# Fitting a minibinder to the thiol-disulfide oxidoreductase ResA

The site on ResA from Alphaproteobacteria posed a problem of mixed chemistry. Its loops offered tryptophan, proline, methionine and leucine to bury, but among them lay charged side chains and backbone groups needing polar partners.

Target: MFTRQLLILFFCFFSNLSYSNDNNQLLLNDKSKKYQNIFLLTLNDKKEELKVSKKEITIMNFWATWCPPCIKEIPQLLEIKKKYADNINLVFVTMDLNVDAVIPKFLKKYKFKKMKMYKDSQMQLSEQLGVKILPTTIIFDKNINEVSRVEGLIDWLDTKNIKVIEELVNNI

Starting 65-residue binder: DEEDEEEIIIYSMYFMLKREIRKAKKRKKKKGGKIVFSKEIKEGAEALSEYLSDDAKEILRELMQ

Structure prediction before any mutation:
């Protein structure tokens, strides 16, 4: 049960959020959303633009090492990338501030293989994309239109959610 | 489950709080002076700290100084 002070803080941050409890299921947007320029920052401070692809959708996951629910879904997303390797560009955007110290220790502890990772230490990308919940996963089609967004946890490997992933992959 | 939902809420508030602190620090660099947090932010941060891991709690304490 949250205290009055926590509820006030919650409304300070989320008062304009049109949050609906959609049964934690992967749903396609009614209208896709186009972003002009999405720039990703590598852990070595190199700037890369998310580019149109003829063969890949992008699954972009916002997370941090201090976020336990974020960590819980990483294995499921990696399994999806493994299954659809040529058609999914899976990218992880860490909100950790001190990536050089924190990320190597995290990878050694959890032994996750082949996490393609970018940072958003200045919180510019998360603000551009309207990310306020962690974890948040955004799916872009090949033309960099946002076609789906999940705020919080879902069972990514549930048959209903895999069907949506397959539909997106098959329509590339 | 309800424990996951609670953690999502807690760490999403922590994320947003860090964003507000970062904005306040940017204003201090441009204008000078002390960082001033509203009553809601100060009291909310104290309450939130009770739910954070030890590492996150320490990070928040350092950021609020």
């Amino acid at each position: 049960m949250f205290t009055r002070q926590l509820l006030i803080l919650f409304f300070c941050f989320f008062s304009n959020l049109s949050y609906s409890n959609d049964n934690n299921q992967l749903l396609l947007n009614d209208k896709s959303k186009k972003y002009q320029n999405i720039f990703l920052l590598t852990l070595n401070d190199k700037k890369e633009e998310l580019k149109v692809s003829k063969k890949e959708i992008t699954i972009m996951n916002f997370w941090a090492t201090w976020c336990p629910p974020c960590i819980k879904e990483i294995p499921q997303l990696l399994e999806i990338k493994k299954k659809y390797a040529d058609n999914i560009n899976l990218v992880f955007v860490t909100m950790d501030l001190n990536v050089d110290a924190v990320i190597p220790k995290f990878l050694k502890k959890y032994k996750f293989k082949k996490m393609k990772m970018y940072k958003d230490s200045q919180m510019q990308l998360s603000e551009q994309l309207g990310v306020k919940i962690l974890p948040t996963t955004i799916i872009f089609d090949k033309n960099i239109n946002e076609v789906s967004r999940v705020e919080g946890l879902i069972d990514w490997l549930d048959t209903k959610n895999i069907k949506v992933i397959e539909e997106l992959v098959n329509n590339i | 489950d309800e424990e996951d939902e609670e953690e999502i809420i807690i760490y999403s508030m922590y994320f947003m709080l860090k964003r507000e602190i970062r904005k306040a620090k940017k204003r201090k660099k441009k204008k000078g002076g002390k960082i001033v947090f509203s009553k809601e932010i100060k009291e909310g941060a104290e309450a939130l700290s009770e739910y954070l891991s030890d590492d996150a709690k320490e990070i928040l304490r350092e950021l609020m100084q």

All structures and binding outcomes here came from computer prediction, with nothing measured in an assay. Each design was built on the current lead and compared with it, beginning with the starting binder, whose first helix ran along the site.

## R19W + R22S

Binder R19 rested on target M123, and R22 hydrogen-bonded to target Q122. These edits undermined the predicted interaction. W19 spread over target Q122, M123 and E127, but S22 had no steady partner and binder K23 lost its salt bridge to E127. The added ring may not have repaid the lost contacts.

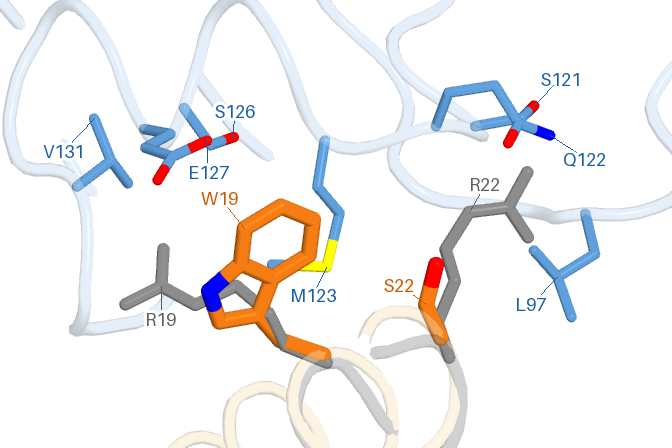
R19W + R22S near target Q122, M123 and E127, with old side chains gray, new ones orange and target residues blue. The close-ups each come from a single predicted structure, whose polar contacts are dashed; only those that persist from model to model count as bonds in the text.

## L17F + R22L + L48H

Binder L17 touched target F13, R22 bonded to Q122, and L48 met L6 and L9. This sequence was predicted to bind far more loosely. Its placement was too uncertain to read contacts from, though polar histidine may have suited the target's leucines poorly.

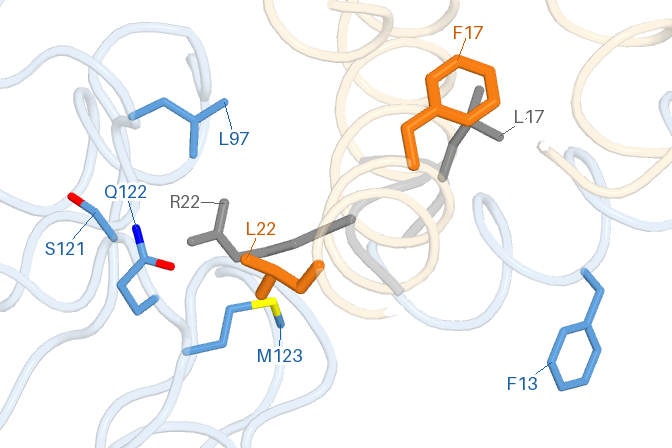
R22L and L17F near target F13, Q122 and M123.

## M13L + R22N + I59F

Binder M13 lay against target L6, L9 and F10, R22 engaged Q122, and I59 had no steady partner. Computed binding strength shrank sharply. L13 met target L9, F10 and F14, N22 bonded to the Q122 backbone, and F59 grazed V102. Other contacts came and went without explaining so large a fall.

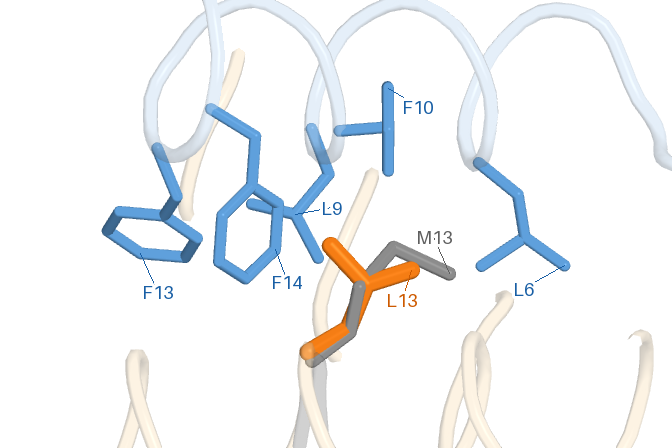
M13L among target L6, L9, F10 and F14.

## Y14I + Y51W

Binder Y14 leaned on target W66, while Y51 covered F2 and L6 and hydrogen-bonded to the M1 backbone. Modeling suggested a large loss of affinity, with no reliable arrangement. Possibly β-branched isoleucine strained the helix, or tryptophan could not replace the tyrosine hydroxyl.

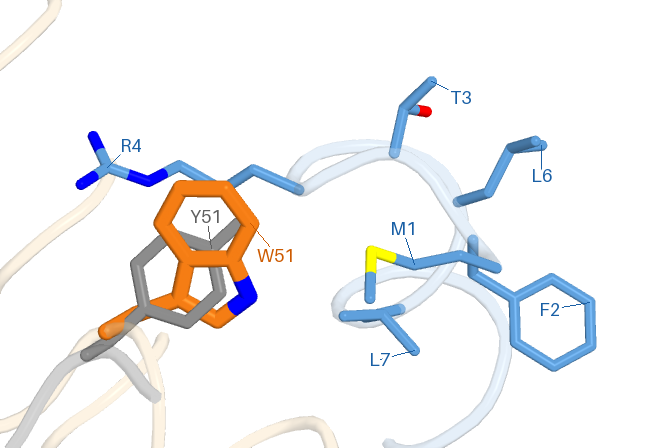
Y51W beside target M1, F2 and L6.

## E5Q + E6K + L48E

Binder E5 had no steady contact, E6 touched target F2, and L48 met L6 and L9. The edits pushed predicted binding steeply downward, leaving the docking unresolved. Like histidine earlier, glutamate at 48 may have been too polar for its leucine neighbors.

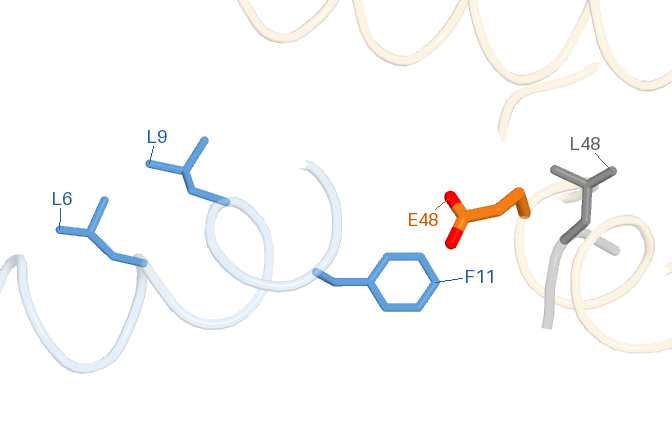
L48E near target L6 and L9.

## E6D + A47P

Binder E6 touched target F2, and A47 sat against L6. The pair greatly reduced expected binding, and no dependable complex emerged. Proline lacks a backbone NH and may have disrupted the second helix.

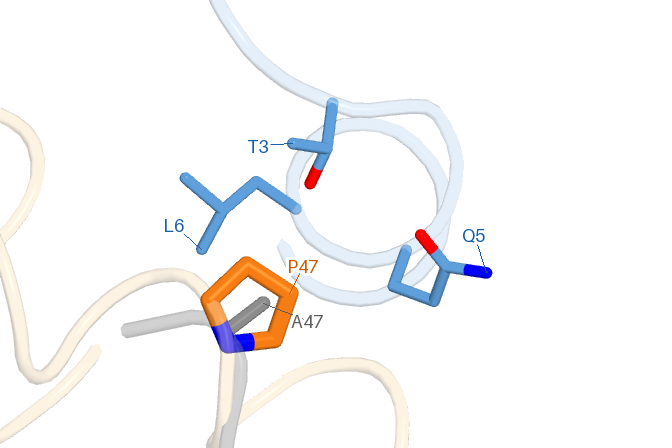
A47P near target Q5 and L6, overlaid on the earlier design's pose.

## I8G + K26Y

Binder I8 nestled among target P69, G152 and L153, while K26 only brushed Q122. The modeled interaction was severely undermined, and the binder's position became uncertain. Glycine plausibly left that hydrophobic patch uncovered and loosened the helix.

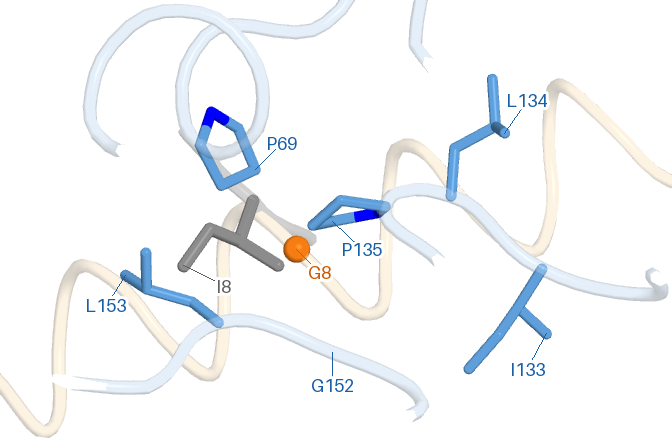
I8G facing target P69, G152 and L153.

## M16I + R19Y

Binder M16 reached target F13, F14 and K132, and R19 rested on M123. This sequence was computed to bind much more loosely. The new tyrosine kept M123 and hydrogen-bonded to target E127, but I16 retained only K132. The binder shifted and gave up contacts with target F2 and F10, perhaps because isoleucine lacked methionine's flexible reach.

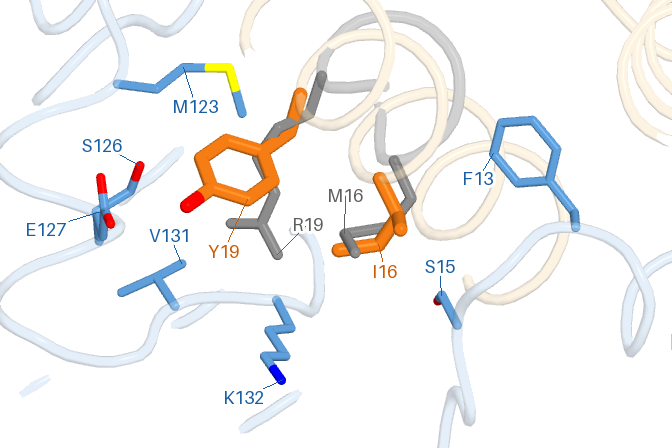
R19Y + M16I near target F13, M123, E127 and K132.

## Y14H + R22H + E40A

Binder Y14 touched target W66, R22 bonded to Q122, and E40 lay against the target's I8. Predicted binding strength shrank drastically. Without a trustworthy placement the cause stayed open, although histidine may have been too polar a cover for W66.

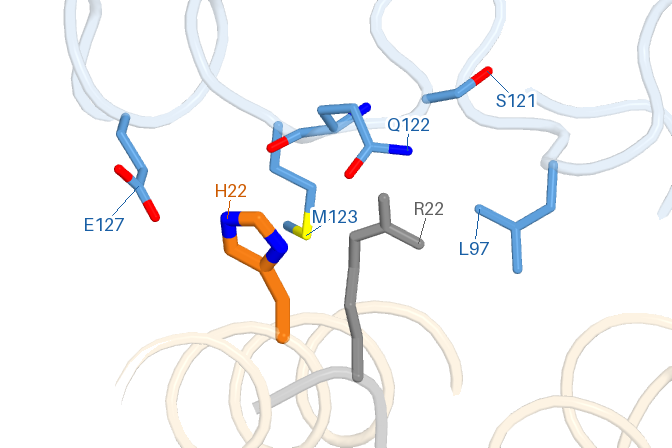
R22H near target Q122 and M123.

## I8V + M13Q

Binder I8 contacted target P69, G152 and L153, and M13 contacted L6, L9 and F10. Modeling suggested that the binder lost much of its affinity. It shifted, bringing V8 against target Y19 and P69, and Q13 against target F11. An amide among greasy side chains might have prompted the move, but neither edit was isolated.

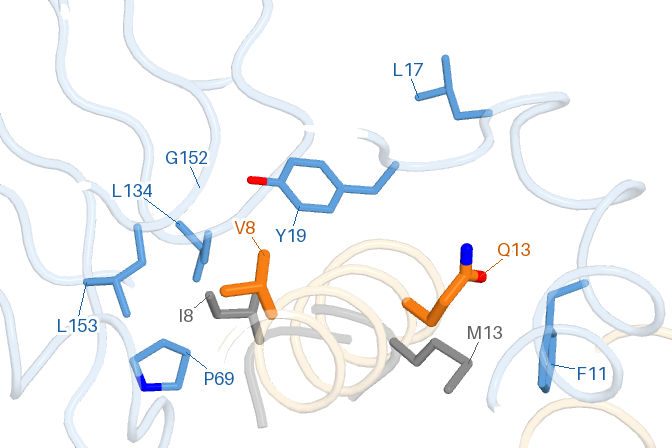
I8V + M13Q near target F11, Y19, P69 and L153.

## Y11F + E43P

Binder Y11 lay on target W66 and P68, and E43 touched Q5. These edits drove expected binding far downward, with no clear docking. Another proline in the second helix was a plausible cause, so the value of the tyrosine hydroxyl remained unknown.

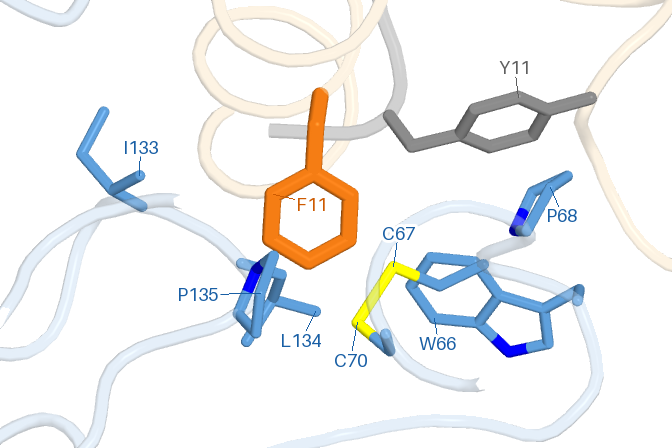
Y11F beside target W66, C67 and P68, overlaid on the earlier design's pose.

## I41E + Y51L

Binder I41 skimmed target L9 and F13, while Y51 engaged M1, F2 and L6. The pair heavily reduced predicted binding and left the geometry in doubt. Leucine could not make the tyrosine's hydrogen bond, and glutamate may have been unwelcome in nonpolar surroundings.

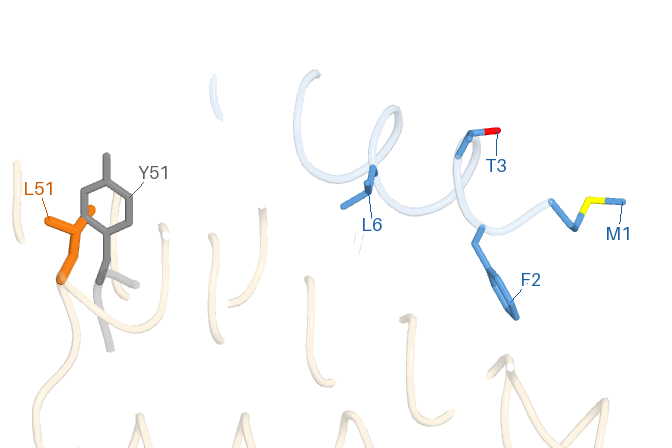
Y51L beside target M1, F2 and L6.

## D4G + E7D + R19W

Binder D4 formed a salt bridge with target K72 and touched L153, E7 lay over P68 and P69, and R19 met M123. The computed interaction was badly undermined, and no credible placement remained. Removing one acid and shortening the other may have unmoored this end of the helix.

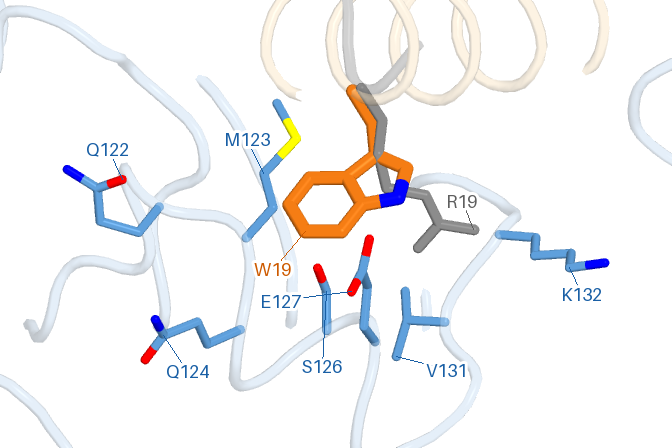
R19W near target Q122, M123 and E127, overlaid on the earlier design's pose.

## I8V + Y14L

Binder I8 occupied the target's P69, G152 and L153 patch, and Y14 leaned on W66. This sequence was predicted to bind more tightly and became the current lead. V8 and L14 kept those partners. Binder E7 traded target P68 for a salt bridge with K72, and Y11 gained C67 and P69.

Smaller hydrophobic side chains may have let the helix settle closer, with leucine more helix-friendly than isoleucine and less polar than histidine. Since I8V had fared poorly alongside M13Q, its effect apparently depended on context or was outweighed there.

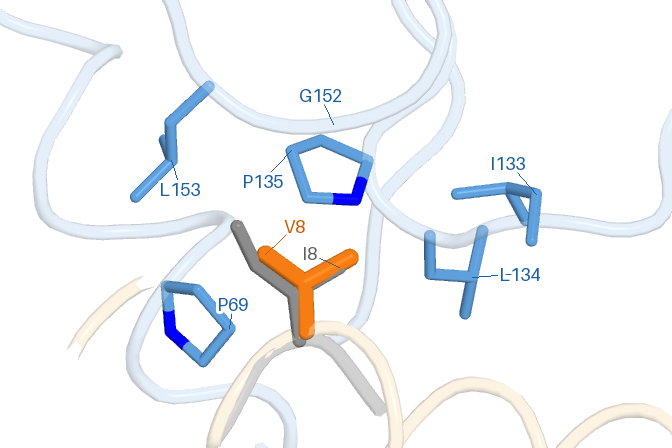
I8V against target P69, G152 and L153.

## S12I + K23N

In the current lead, binder S12 touched target I133 and hydrogen-bonded to the L134 backbone, while K23 paired with E127. Predicted binding strength shrank greatly, and the complex could not be placed reliably. Isoleucine probably crowded the loop while forfeiting the hydrogen bond, and asparagine could not form a salt bridge. The pair was not kept.

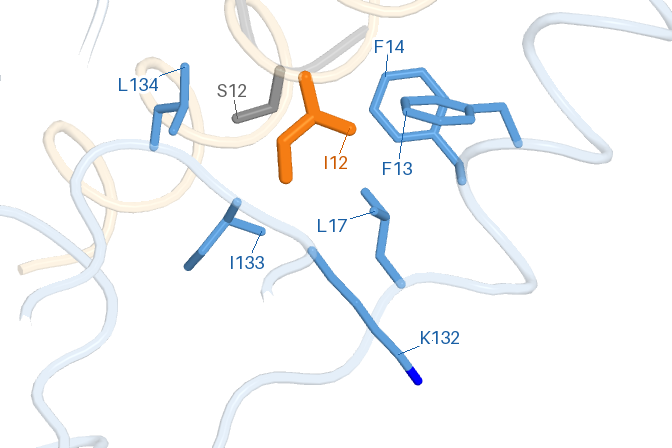
S12I beside target I133 and L134.

## R22L + I59F + E62V

Binder R22 hydrogen-bonded to target Q122, including its backbone, I59 now touched W66, and E62 had no steady partner. Modeling suggested that the binder gained affinity, and these edits were kept. L22 covered target Q122 and M123, F59 spanned W66 and L97, and V62 grazed L97 and N98. Binder L63 also reached L97, and K18 bonded to the S121 backbone, while some contacts with target F2, F10 and F13 disappeared.

Broader hydrophobic cover probably outweighed the lost hydrogen bonds. R22L and I59F had each appeared in a much poorer design, so the credit went to this combination on this lead.

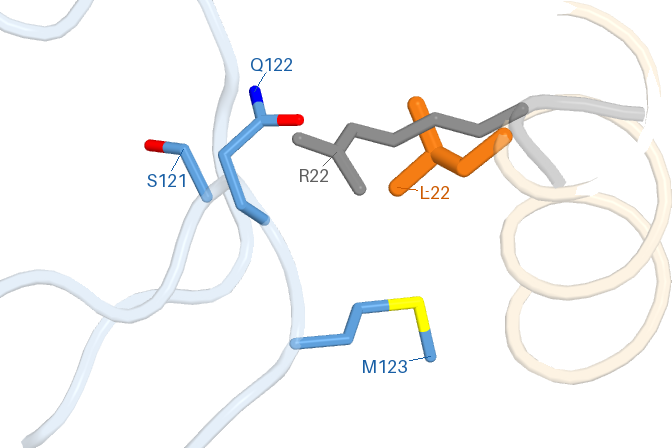
R22L beside target S121, Q122 and M123.

## The resulting binder

The best design overall carried I8V + Y14L + R22L + I59F + E62V, and its interface was predicted with confidence.

Final sequence: DEEDEEEVIIYSMLFMLKREILKAKKRKKKKGGKIVFSKEIKEGAEALSEYLSDDAKEFLRVLMQ

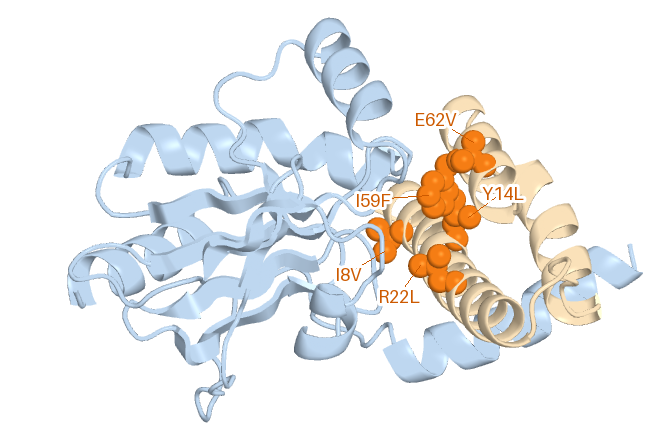
The whole final complex, with the target pale blue, the binder pale orange and side chains differing from the start as orange spheres.

## What this target wants

The predictions favored a helix with hydrophobic side chains along the target's loops. Binder V8 suited target P69, G152 and L153, aromatic Y11 covered W66 through P69, and L14 met W66. Binder F15 lay among target M95, M123, V131, K132 and L134, with flexible M16 reaching F14 and K132. Binder R19 and L22 covered target M123, and the third helix added nonpolar F59 and L63 over target L97.

The favored polar anchors were acidic binder D4 and E7 for target K72, small S12 for the L134 backbone, and long K18 for the M95 and S121 backbone.

The predictions disfavored designs with proline in the second helix, glycine at binder 4 or 8, bulk at 12, aromatic rings at 19, or polar replacements at 13, 14 and 48. Those with edits at 51 also fared poorly, although that position lay outside the final interface. Every design combined edits, so these cautions remained inferences about individual positions.